# Fitting a nanobody to the lipoprotein GldH

A surface that mixes nonpolar and charged side chains poses an awkward chemical problem. A binder must cover the greasy patches without stranding a charge or leaving a buried polar group unpaired. The site studied here, a set of strands and adjoining loops on the gliding motility lipoprotein GldH of Phocaeicola paurosaccharolyticus, presented such a mixture to a 118-residue nanobody.

Target sequence: MKINSYIILLFTLSLASCQCNTKYHSYCSTSTGGWHKGDTLSYEIPSNLEKGEYIIEVGIRHSGIYKYKNIWIEVANNFTDSKKIKCDSIQLILADKEGNWLGKGISGLYQKDSLLTKKFTVTNSNKAKISVRHIMRDKNLPGIRDFGIKLIKVSN

Starting nanobody: EVQLVESGGGLVQPGGSLRLSCAASGYTFSTFAHGWYRQAPGKGREFVAAILVDGSTLYADSVKGRFTISRDNSKNTVYLQMNSLRAEDTAVYYCAAFEELWISSDYWGQGTQVTVSS

Modelled complex:
């Protein structure tokens, strides 16, 4: 009975996904005390991800205790070869020059979304994976709560 | 001060066309990627189209073949030509600018309403 419920739910979600162009969207939480430099967040992409062209949108959720206006992160993927990791370093701007948070949110939790301005080609549909870590100098980043990855199917 | 100002929205019948414009100021236009996003009531903001610094264009599959993004660097303006409009294209359309590579600022306009209705 419960296995059949998962199959029905998955089928329903697949139909909705075809209408939204988003093929993957998931958040991973950091540790309770913040995002430690050794904490690599892992995003296991379902094996049925369509091959083709994608853009990646990232999201970061943080509290008001985060002490910087920005964050540097490394995004790694194996989209073209399961044994070769491609890395991109990106900076997310979380506050304006006056220190006002740019993210949206309630109750002191802010979500900032951004587009990675690069096309990602998926030719390896088996065990596709994204890994994310911060590359700030600090050993730990208190106030960072979650990081999200969204894959959007695109074409030229 | 960075500003993105959208225009060209309005009410149009299904099958019709609109051309959105986004006038940009306050940054070096040619060094940013630009995009269009849309948000229908009660929905999250969704990607529509982008033009990268190298001029390559990307489209959400739902608009490919109907929408065309373009830019004019001499006018600091991004365009979205929307053809064969459908009711599901009804949304507020936002222009966005994204600093490329490893220094990533993003800027957003206030939005322009597009309504596709009989």
């Amino acid at each position: 009975m419960k296995i059949n419920s998962y199959i029905i739910l998955l089928f329903t979600l697949s139909l909705a996904s075809c209408q939204c162009n988003t093929k993957y969207h998931s958040y991973c939480s950091t540790s309770t005390g913040g995002w430690h430099k050794g904490d690599t967040l892992s995003y296991e992409i379902p094996s049925n991800l369509e091959k083709g062209e994608y853009i990646i949108e990232v999201g970061i959720r943080h509290s008001g205790i985060y002490k910087y206006k920005n964050i540097w992160i490394e995004v790694a993927n194996n989209f073209t070869d399961s044994k070769k990791i491609k890395c991109d370093s990106i900076q997310l701007i979380l506050a304006d020059k006056e220190g006002n948070w740019l993210g949206k949110g309630i109750s002191g939790l802010y979500q900032k979304d951004s587009l990675l301005t690069k096309k990602f080609t998926v030719t390896n549909s088996n065990k596709a994976k994204i890994s994310v870590r911060h590359i700030m100098r600090d050993k730990n980043l208190p106030g960072i709560r979650d990081f999200g990855i969204k894959l959007i199917k695109v074409s030229n | 001060e960075v500003q993105l100002v959208e225009s060209g929205g309005g009410l149009v019948q299904p099958g019709g066309s609109l051309r959105l414009s986004c006038a940009a100021s306050g940054y070096t236009f040619s060094t940013f990627a630009h995009g269009w996003y849309r948000q229908a009531p009660g929905k999250g903001r969704e990607f529509v189209a982008a033009i990268l610094v190298d001029g390559s264009t990307l489209y959400a599959d739902s608009v490919k073949g109907r929408f065309t993004i373009s830019r004019d660097n001499s006018k600091n303006t991004v365009y979205l030509q929307m053809n064969s409009l459908r009711a599901e294209d009804t949304a507020v359309y936002y222009c966005a600018a994204f600093e490329e590579l490893w220094i990533s600022s993003d800027y957003w306009g206030q939005g322009t309403q597009v309504t596709v209705s009989s």

All structures and binding outcomes below were predicted by computer, and none was measured. Residues are numbered sequentially along each chain, not by an antibody scheme, and belong to the binder unless marked as the target's. Each candidate was made from the best design so far, the current lead, and compared with it.

## 1. F98→M + S104→G

In the starting CDR3, F98 rested against target L115 and T117, and S104 shared a backbone hydrogen bond with target Q91. The predicted consequence of F98→M + S104→G was a severe impairment of binding. No reliable bound arrangement emerged, so the new contacts could not be read. Trading a rigid ring for a flexible chain while loosening the backbone may have left the loop poorly supported.

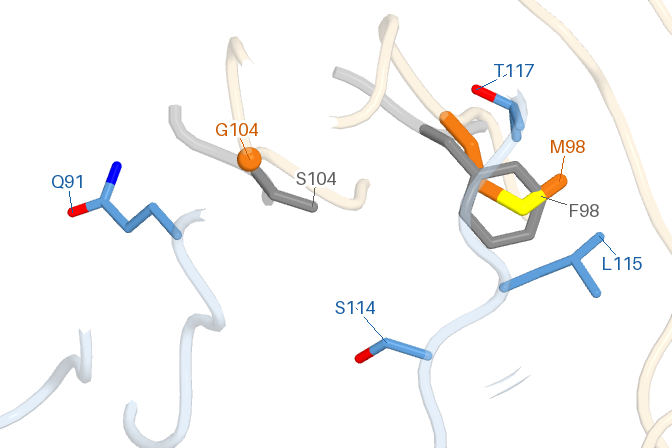
F98→M + S104→G near target Q91, S114, L115 and T117, with old side chains gray, new ones orange and target residues blue. Only one of the repeated predictions is pictured each time, with dashes for its possible hydrogen bonds; the text goes by what most predictions agree on, which may be fewer bonds.

## 2. W102→Y + S105→I

Further along CDR3, W102 grazed target W72, S89, I90 and Q91, while S105 brushed target I93. With W102→Y + S105→I, modelled binding weakened. Y102 only skimmed target S89 and T117, and I105 found no lasting partner. The binder shifted, breaking the hydrogen bond from framework Y37 to target E57. Either substitution could have been responsible.

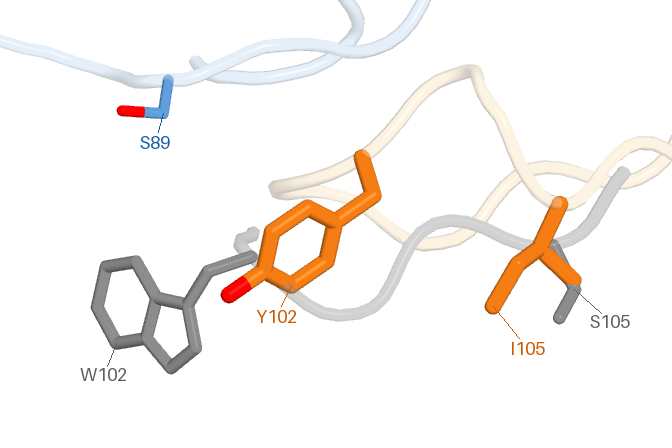
W102→Y + S105→I beside target S89, with the old binder superposed on the new pose.

## 3. W102→Q + I103→T

W102 lay lightly against the patch around target W72, and I103 just reached target Q91. When the binder took on W102→Q + I103→T, its predicted engagement was impaired. Q102 made no consistent contact, while T103 still grazed target Q91. Two polar replacements probably removed useful nonpolar surface from the loop.

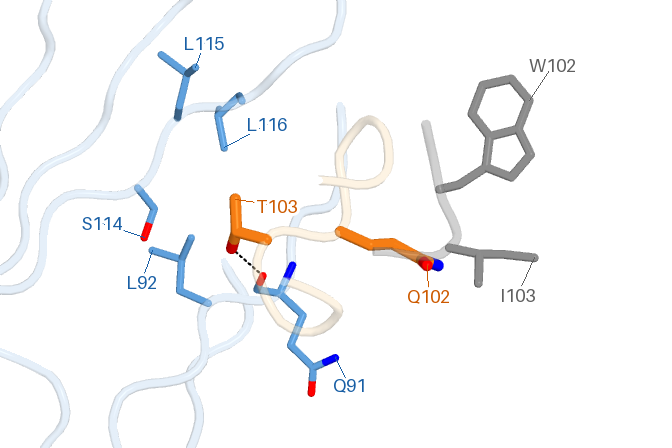
W102→Q + I103→T near target Q91, L92, S114, L115 and L116, with the old binder superposed on the new pose.

## 4. D106→Q

D106 in CDR3 formed a salt bridge with target K112. With D106→Q, computed binding came out weaker than for the current lead. Q106 made only glancing contact with target K112 through L115. A neutral amide cannot balance a lysine's charge, so the lost ion pair was the likely cause.

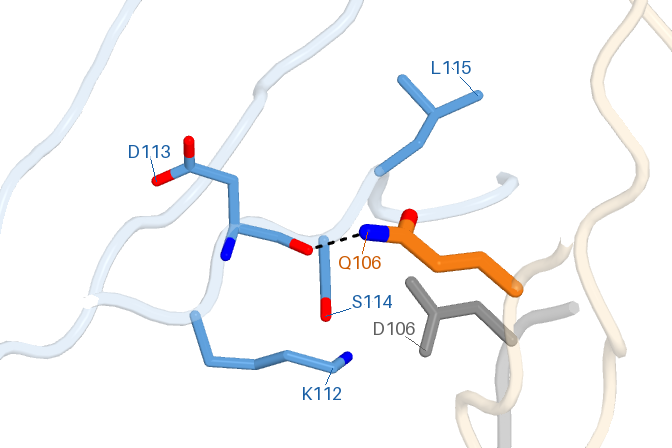
D106→Q beside target K112, D113, S114 and L115.

## 5. F98→W + I103→Y

F98 covered target L115 and T117, whereas I103 had only a marginal contact with target Q91. Between F98→W + I103→Y and the current lead, the predicted advantage went to the candidate, and both substitutions were carried forward.

W98 and Y103 kept their predecessors' partners. In the framework, F47 gained packing against target L115, and D61 formed a salt bridge with target K153. The broader indole may have covered the nonpolar patch more fully, although its contribution could not be separated from the tyrosine's.

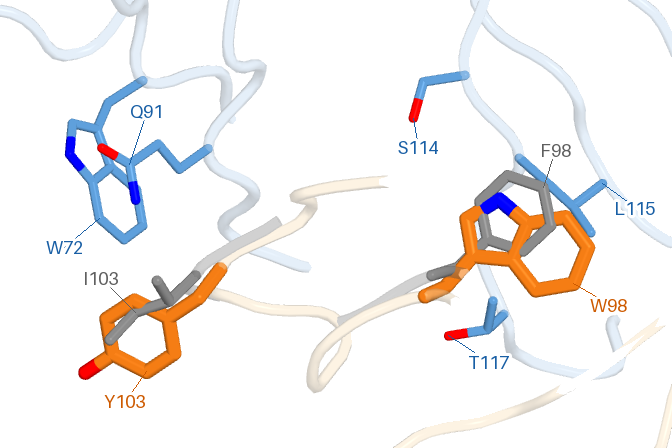
F98→W + I103→Y among target W72, Q91, S114, L115 and T117.

## 6. W98→F + W102→S

In the current lead, W98 lay on target L115 and T117, and W102 on target W72. The binder was changed by W98→F + W102→S, and a large impairment was predicted. F98 retained only target T117, and S102 merely brushed target Q91. The binder moved, pulling F47 off target I55, L115 and V154. Shrinking both aromatic residues probably left too little surface to hold the original orientation.

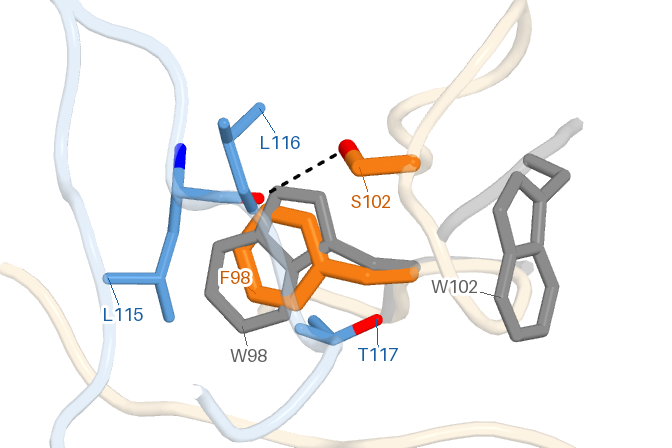
W98→F + W102→S near target L115, L116 and T117, with the old binder superposed on the new pose.

## 7. Y59→G + L101→H

Y59 in CDR2 paired its backbone with that of target S155 and leaned on target N156. L101 in CDR3 nestled against target I90 and L116. With Y59→G + L101→H, predicted binding weakened sharply.

In a displaced pose, the G59 backbone bonded to target N21 instead, and H101 only grazed target T117 and K118. A polar imidazole plausibly suited the nonpolar patch poorly, and glycine may have loosened the backbone pairing.

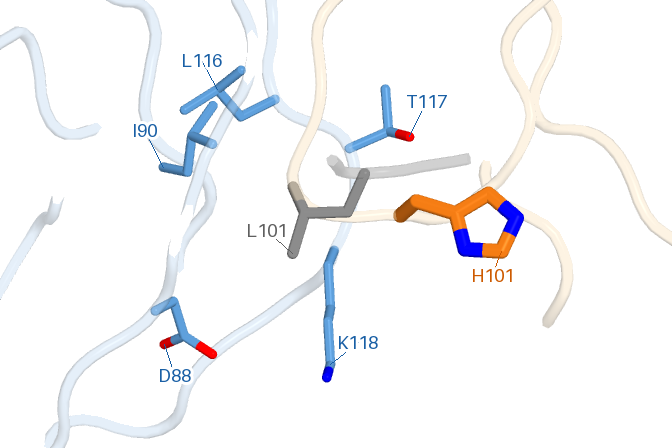
L101→H near target D88, I90, L116, T117 and K118.

## 8. L52→N + L101→F

L52 in CDR2 sat against target T117, and L101 against target I90 and L116. Once the binder took on L52→N + L101→F, its modelled engagement was greatly impaired. N52 hardly reached target T117, F101 had no stable contact, and A33 in CDR1 also lost its hold on target T117. Phenylalanine preserved nonpolar character, so shape may have mattered at 101, though the polar N52 could also explain the loss.

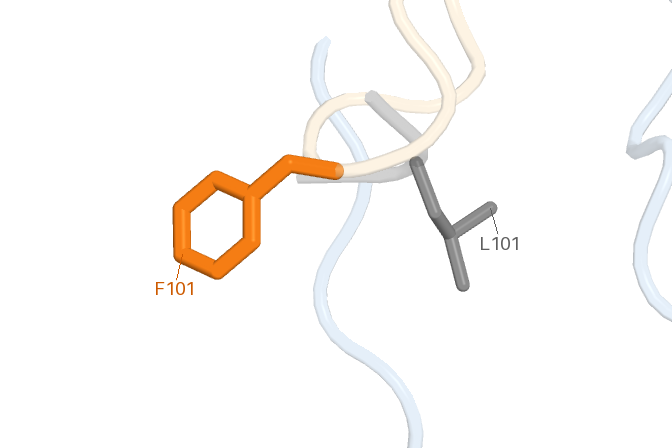
L101→F with the old binder superposed on the new pose and no target residue near enough to draw.

## 9. Y59→R + S104→G

Y59 and S104 made backbone hydrogen bonds with target S155 and Q91, respectively, and Y59 also rested on target N156. With Y59→R + S104→G, predicted binding came out stronger than for the current lead, and both substitutions were kept.

R59 preserved the backbone pairing and hydrogen-bonded to the backbone of target N156, a bond that framework K64 gave up. G104 lost its bond and only skimmed target Q91 and I93. Arginine's long, hydrogen-donating side chain may have suited the end of the target chain, while glycine may have let CDR3 settle. Since glycine also appeared in candidate 1, its value may have depended on the residues around it.

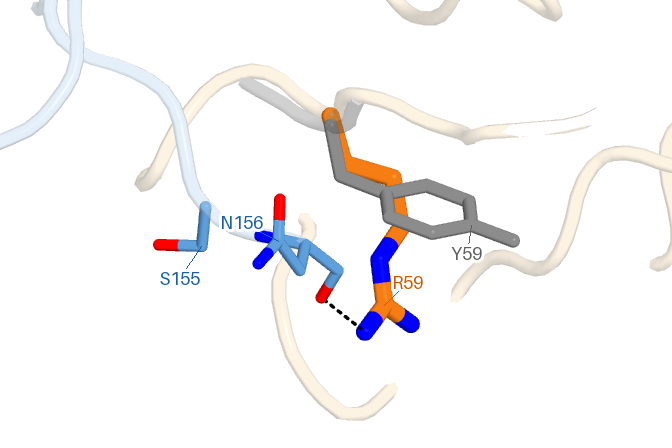
Y59→R beside target S155 and N156.

## 10. R59→Q + G104→S

R59 bonded to the backbones of target S155 and N156, while G104 lightly touched target Q91 and I93. In the computed comparison of R59→Q + G104→S with the current lead, the lead won by a wide margin. Q59 kept only the bond to target S155, and D61 lost its backbone pairing with target K153. S104 bonded to target Q91 again, which apparently could not offset the losses near the target's C-terminus.

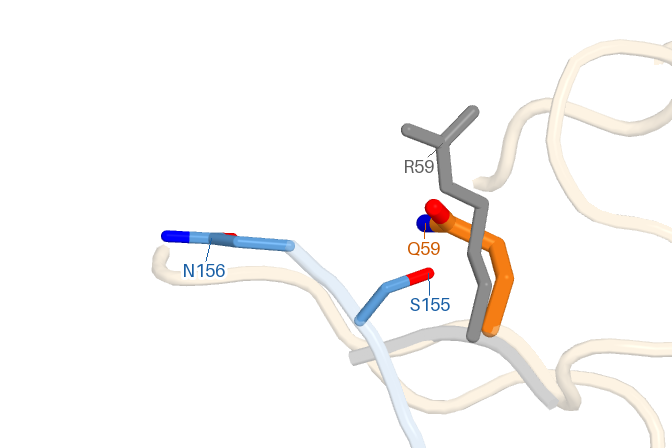
R59→Q beside target S155 and N156.

## 11. Y103→L

Y103 made only a faint contact with target Q91. The binder was changed by Y103→L, and the prediction was enhanced binding, so this candidate became the current lead. L103 grazed target Q91 and I93, while Y37 lost its packing on target E57. These small changes did not explain the gain, though a compact aliphatic side chain may have fitted the loop more easily.

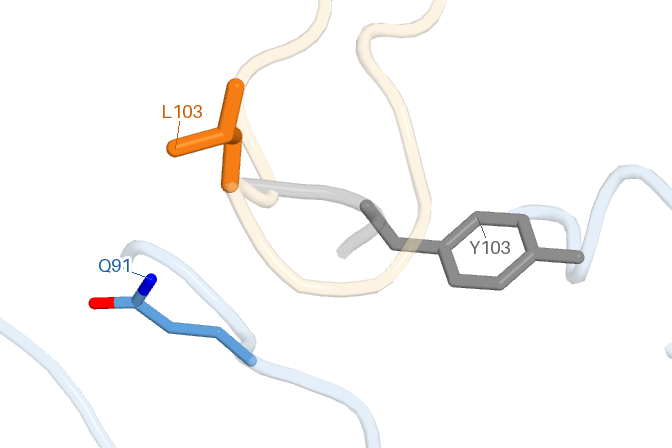
Y103→L beside target Q91, with the old binder superposed on the new pose.

## 12. R59→Y + D106→P

R59 held the backbones of target S155 and N156, and D106 paired with target K112. With R59→Y + D106→P, modelled binding weakened drastically, and no trustworthy pose was found. Tyrosine had been tolerated at 59 in earlier leads, which cast suspicion on proline: it both removed the charge and constrained the backbone. Neither effect was isolated here.

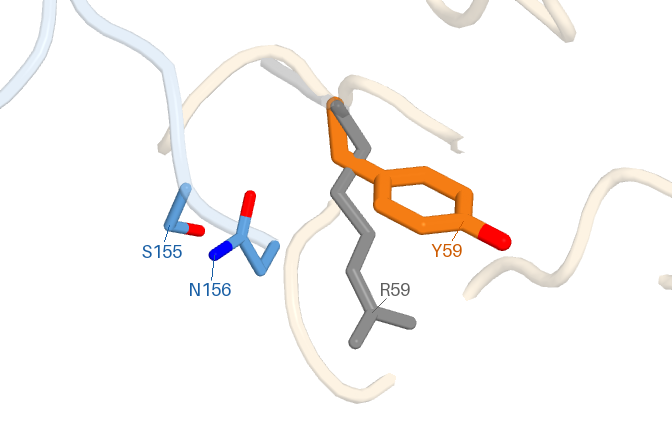
R59→Y beside target S155 and N156.

## 13. G104→Q

G104 lay in slight contact with target Q91 and I93. When the binder took on G104→Q, its predicted engagement was impaired. Q104 gained a backbone hydrogen bond with target Q91, but L101 lost its own backbone bond to that residue. A side chain at 104 seemed to favor a less productive alignment of the loop along the target strand.

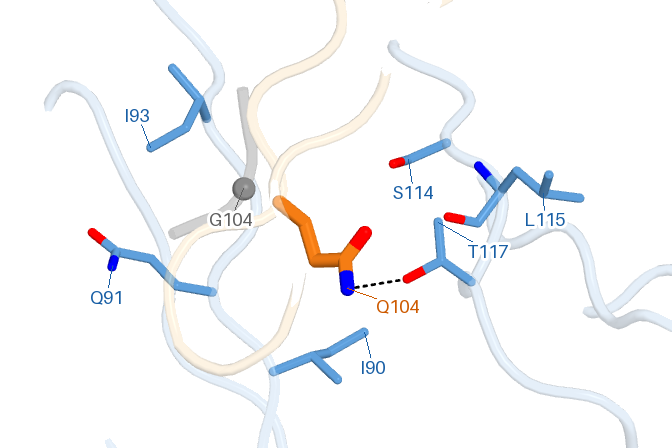
G104→Q near target I90, Q91, I93, S114, L115 and T117.

## 14. L58→I

L58 in CDR2 packed against target K119 and V154. With L58→I, computed binding came out far weaker than for the current lead. The binder shifted, placing I58 on target I55, I152 and V154. F47 lost target I55, and A60 and D61 lost contacts with target N21, although CDR3 gained hydrogen bonds. Isoleucine branches nearer the backbone than leucine, which may have been enough to disturb the fit.

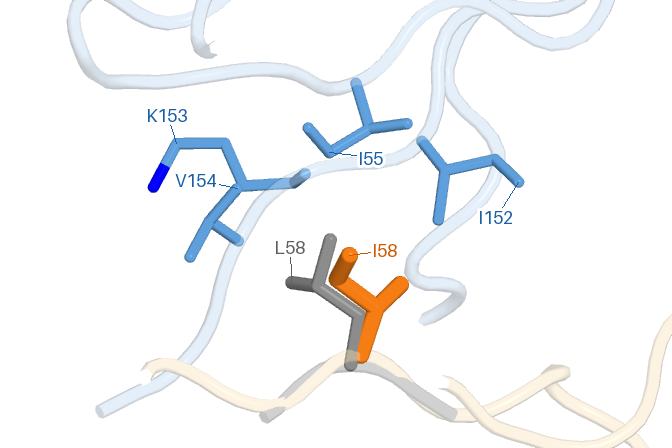
L58→I near target I55, I152, K153 and V154, with the old binder superposed on the new pose.

## 15. G104→A + S105→H

G104 and S105 both brushed target I93, and G104 also reached target Q91. Between G104→A + S105→H and the current lead, the predicted advantage lay with the lead. A104 kept the same faint contacts and H105 packed on target I93, but L101 lost target I90, L116 and its backbone bond to target Q91. As in candidate 13, added bulk here appeared to cost L101 contact.

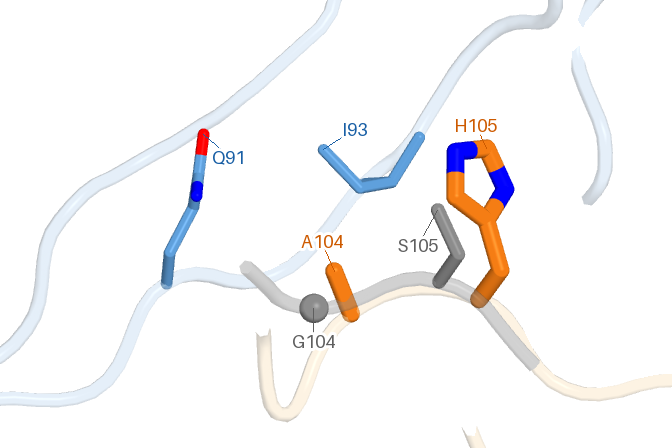
G104→A + S105→H beside target Q91 and I93.

## 16. A33→M + S105→E

A33 sat against target T117, and S105 just touched target I93. The binder was changed by A33→M + S105→E, and a large impairment followed in the model. M33 reached target L115 as well as T117, while E105 found no regular partner. The pose moved, L52 left target T117, and D61 lost its backbone bond with target K153. Crowding by methionine or an unpaired glutamate charge could have driven the change.

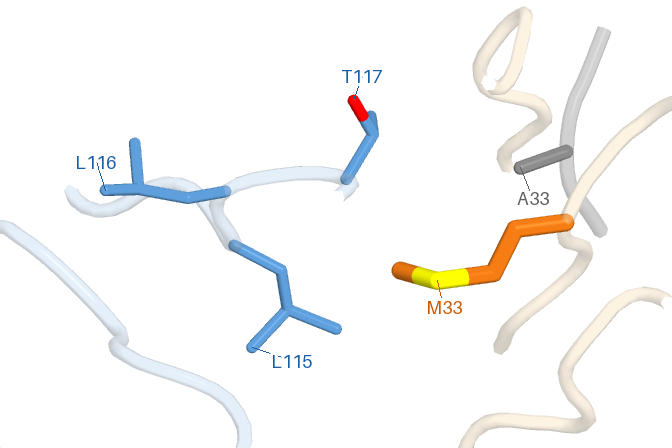
A33→M near target L115, L116 and T117.

## 17. L103→I

L103 lightly contacted target Q91 and I93. With L103→I, predicted binding held about steady, and leucine was retained. The I103 backbone bonded to target Q91, and Y37 regained packing on target E57, without a net benefit. This peripheral position seemed indifferent to where the side chain branched.

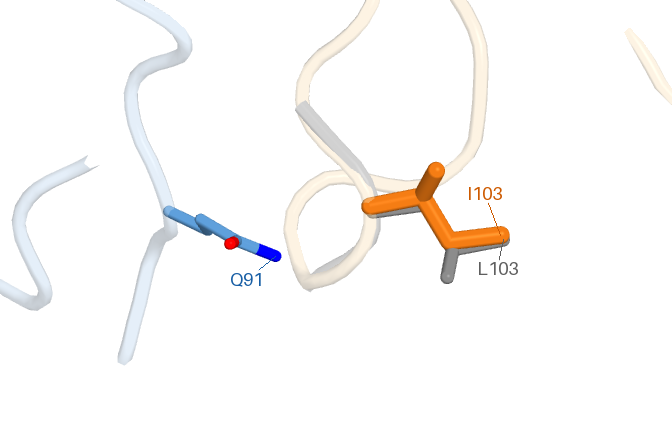
L103→I beside target Q91.

## 18. L58→R

L58 rested on target K119 and V154. When the binder took on L58→R, its predicted engagement was severely impaired, and no credible pose remained. A long cation probably fitted poorly between a valine and a lysine. Together with candidate 14, this suggested that the position was selective for both shape and nonpolar character.

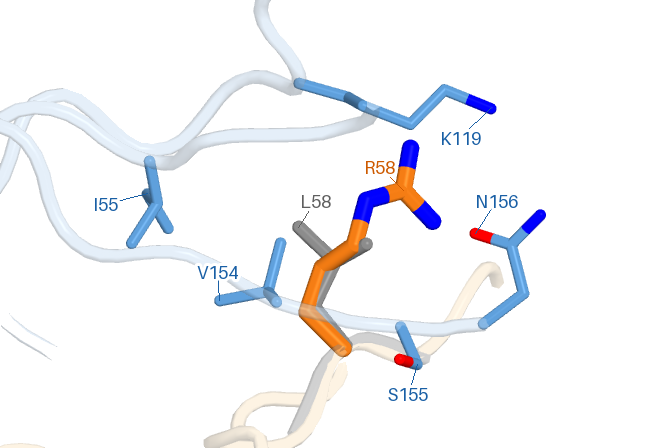
L58→R near target I55, K119, V154, S155 and N156, with the variant superposed on the earlier design's pose.

## What the target wants from a binder

The best design overall was candidate 11, carrying Y59→R + F98→W + I103→L + S104→G relative to the start. Its interface was modelled with confidence, and its predicted binding was far better than that of the starting nanobody.

Final nanobody: EVQLVESGGGLVQPGGSLRLSCAASGYTFSTFAHGWYRQAPGKGREFVAAILVDGSTLRADSVKGRFTISRDNSKNTVYLQMNSLRAEDTAVYYCAAWEELWLGSDYWGQGTQVTVSS

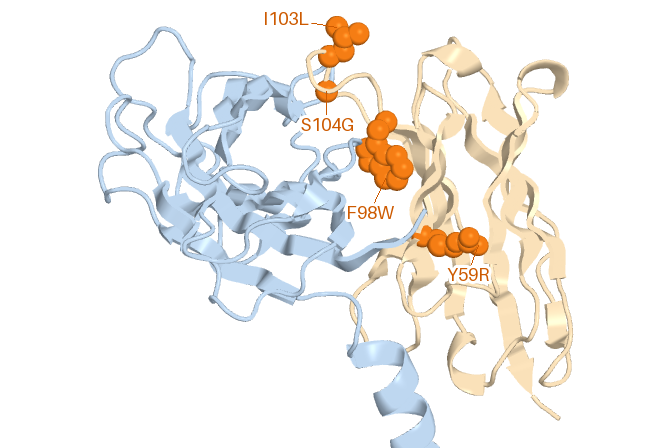
The final complex, with the target pale blue, the binder pale orange and side chains that differ from the start as orange spheres.

The predictions favored nonpolar cover over the target's greasy patches. F47, never varied, spanned target I55, L115, I152 and V154, and L58 met target K119 and V154. W98 covered target L115 and T117, with A33 and L52 also on the threonine. L101 lay on target I90, L116 and K118, and W102 on target W72. Leucine at 58 was supported by single substitutions, whereas the evidence at the other varied positions in this group came from pairs.

Polar contacts completed the interface. The models favored an acid at 106 facing target K112 and, in combination with G104, arginine at 59 reaching target N156. The final complex also retained Y37 bonded to target E57, S62 bonded to target N21, and D61 paired with target K153, despite the nearby like charge of target E50. Along target Q91, the preference was for leucine or isoleucine at 103 and glycine at 104, with L101 supplying the backbone pairing.

The predictions argued against neutralizing 106, placing isoleucine or a cation at 58, and, less directly, shrinking the tryptophans or adding bulk at 33, 104 and 105. A new local contact was seldom worth having when it displaced contacts elsewhere.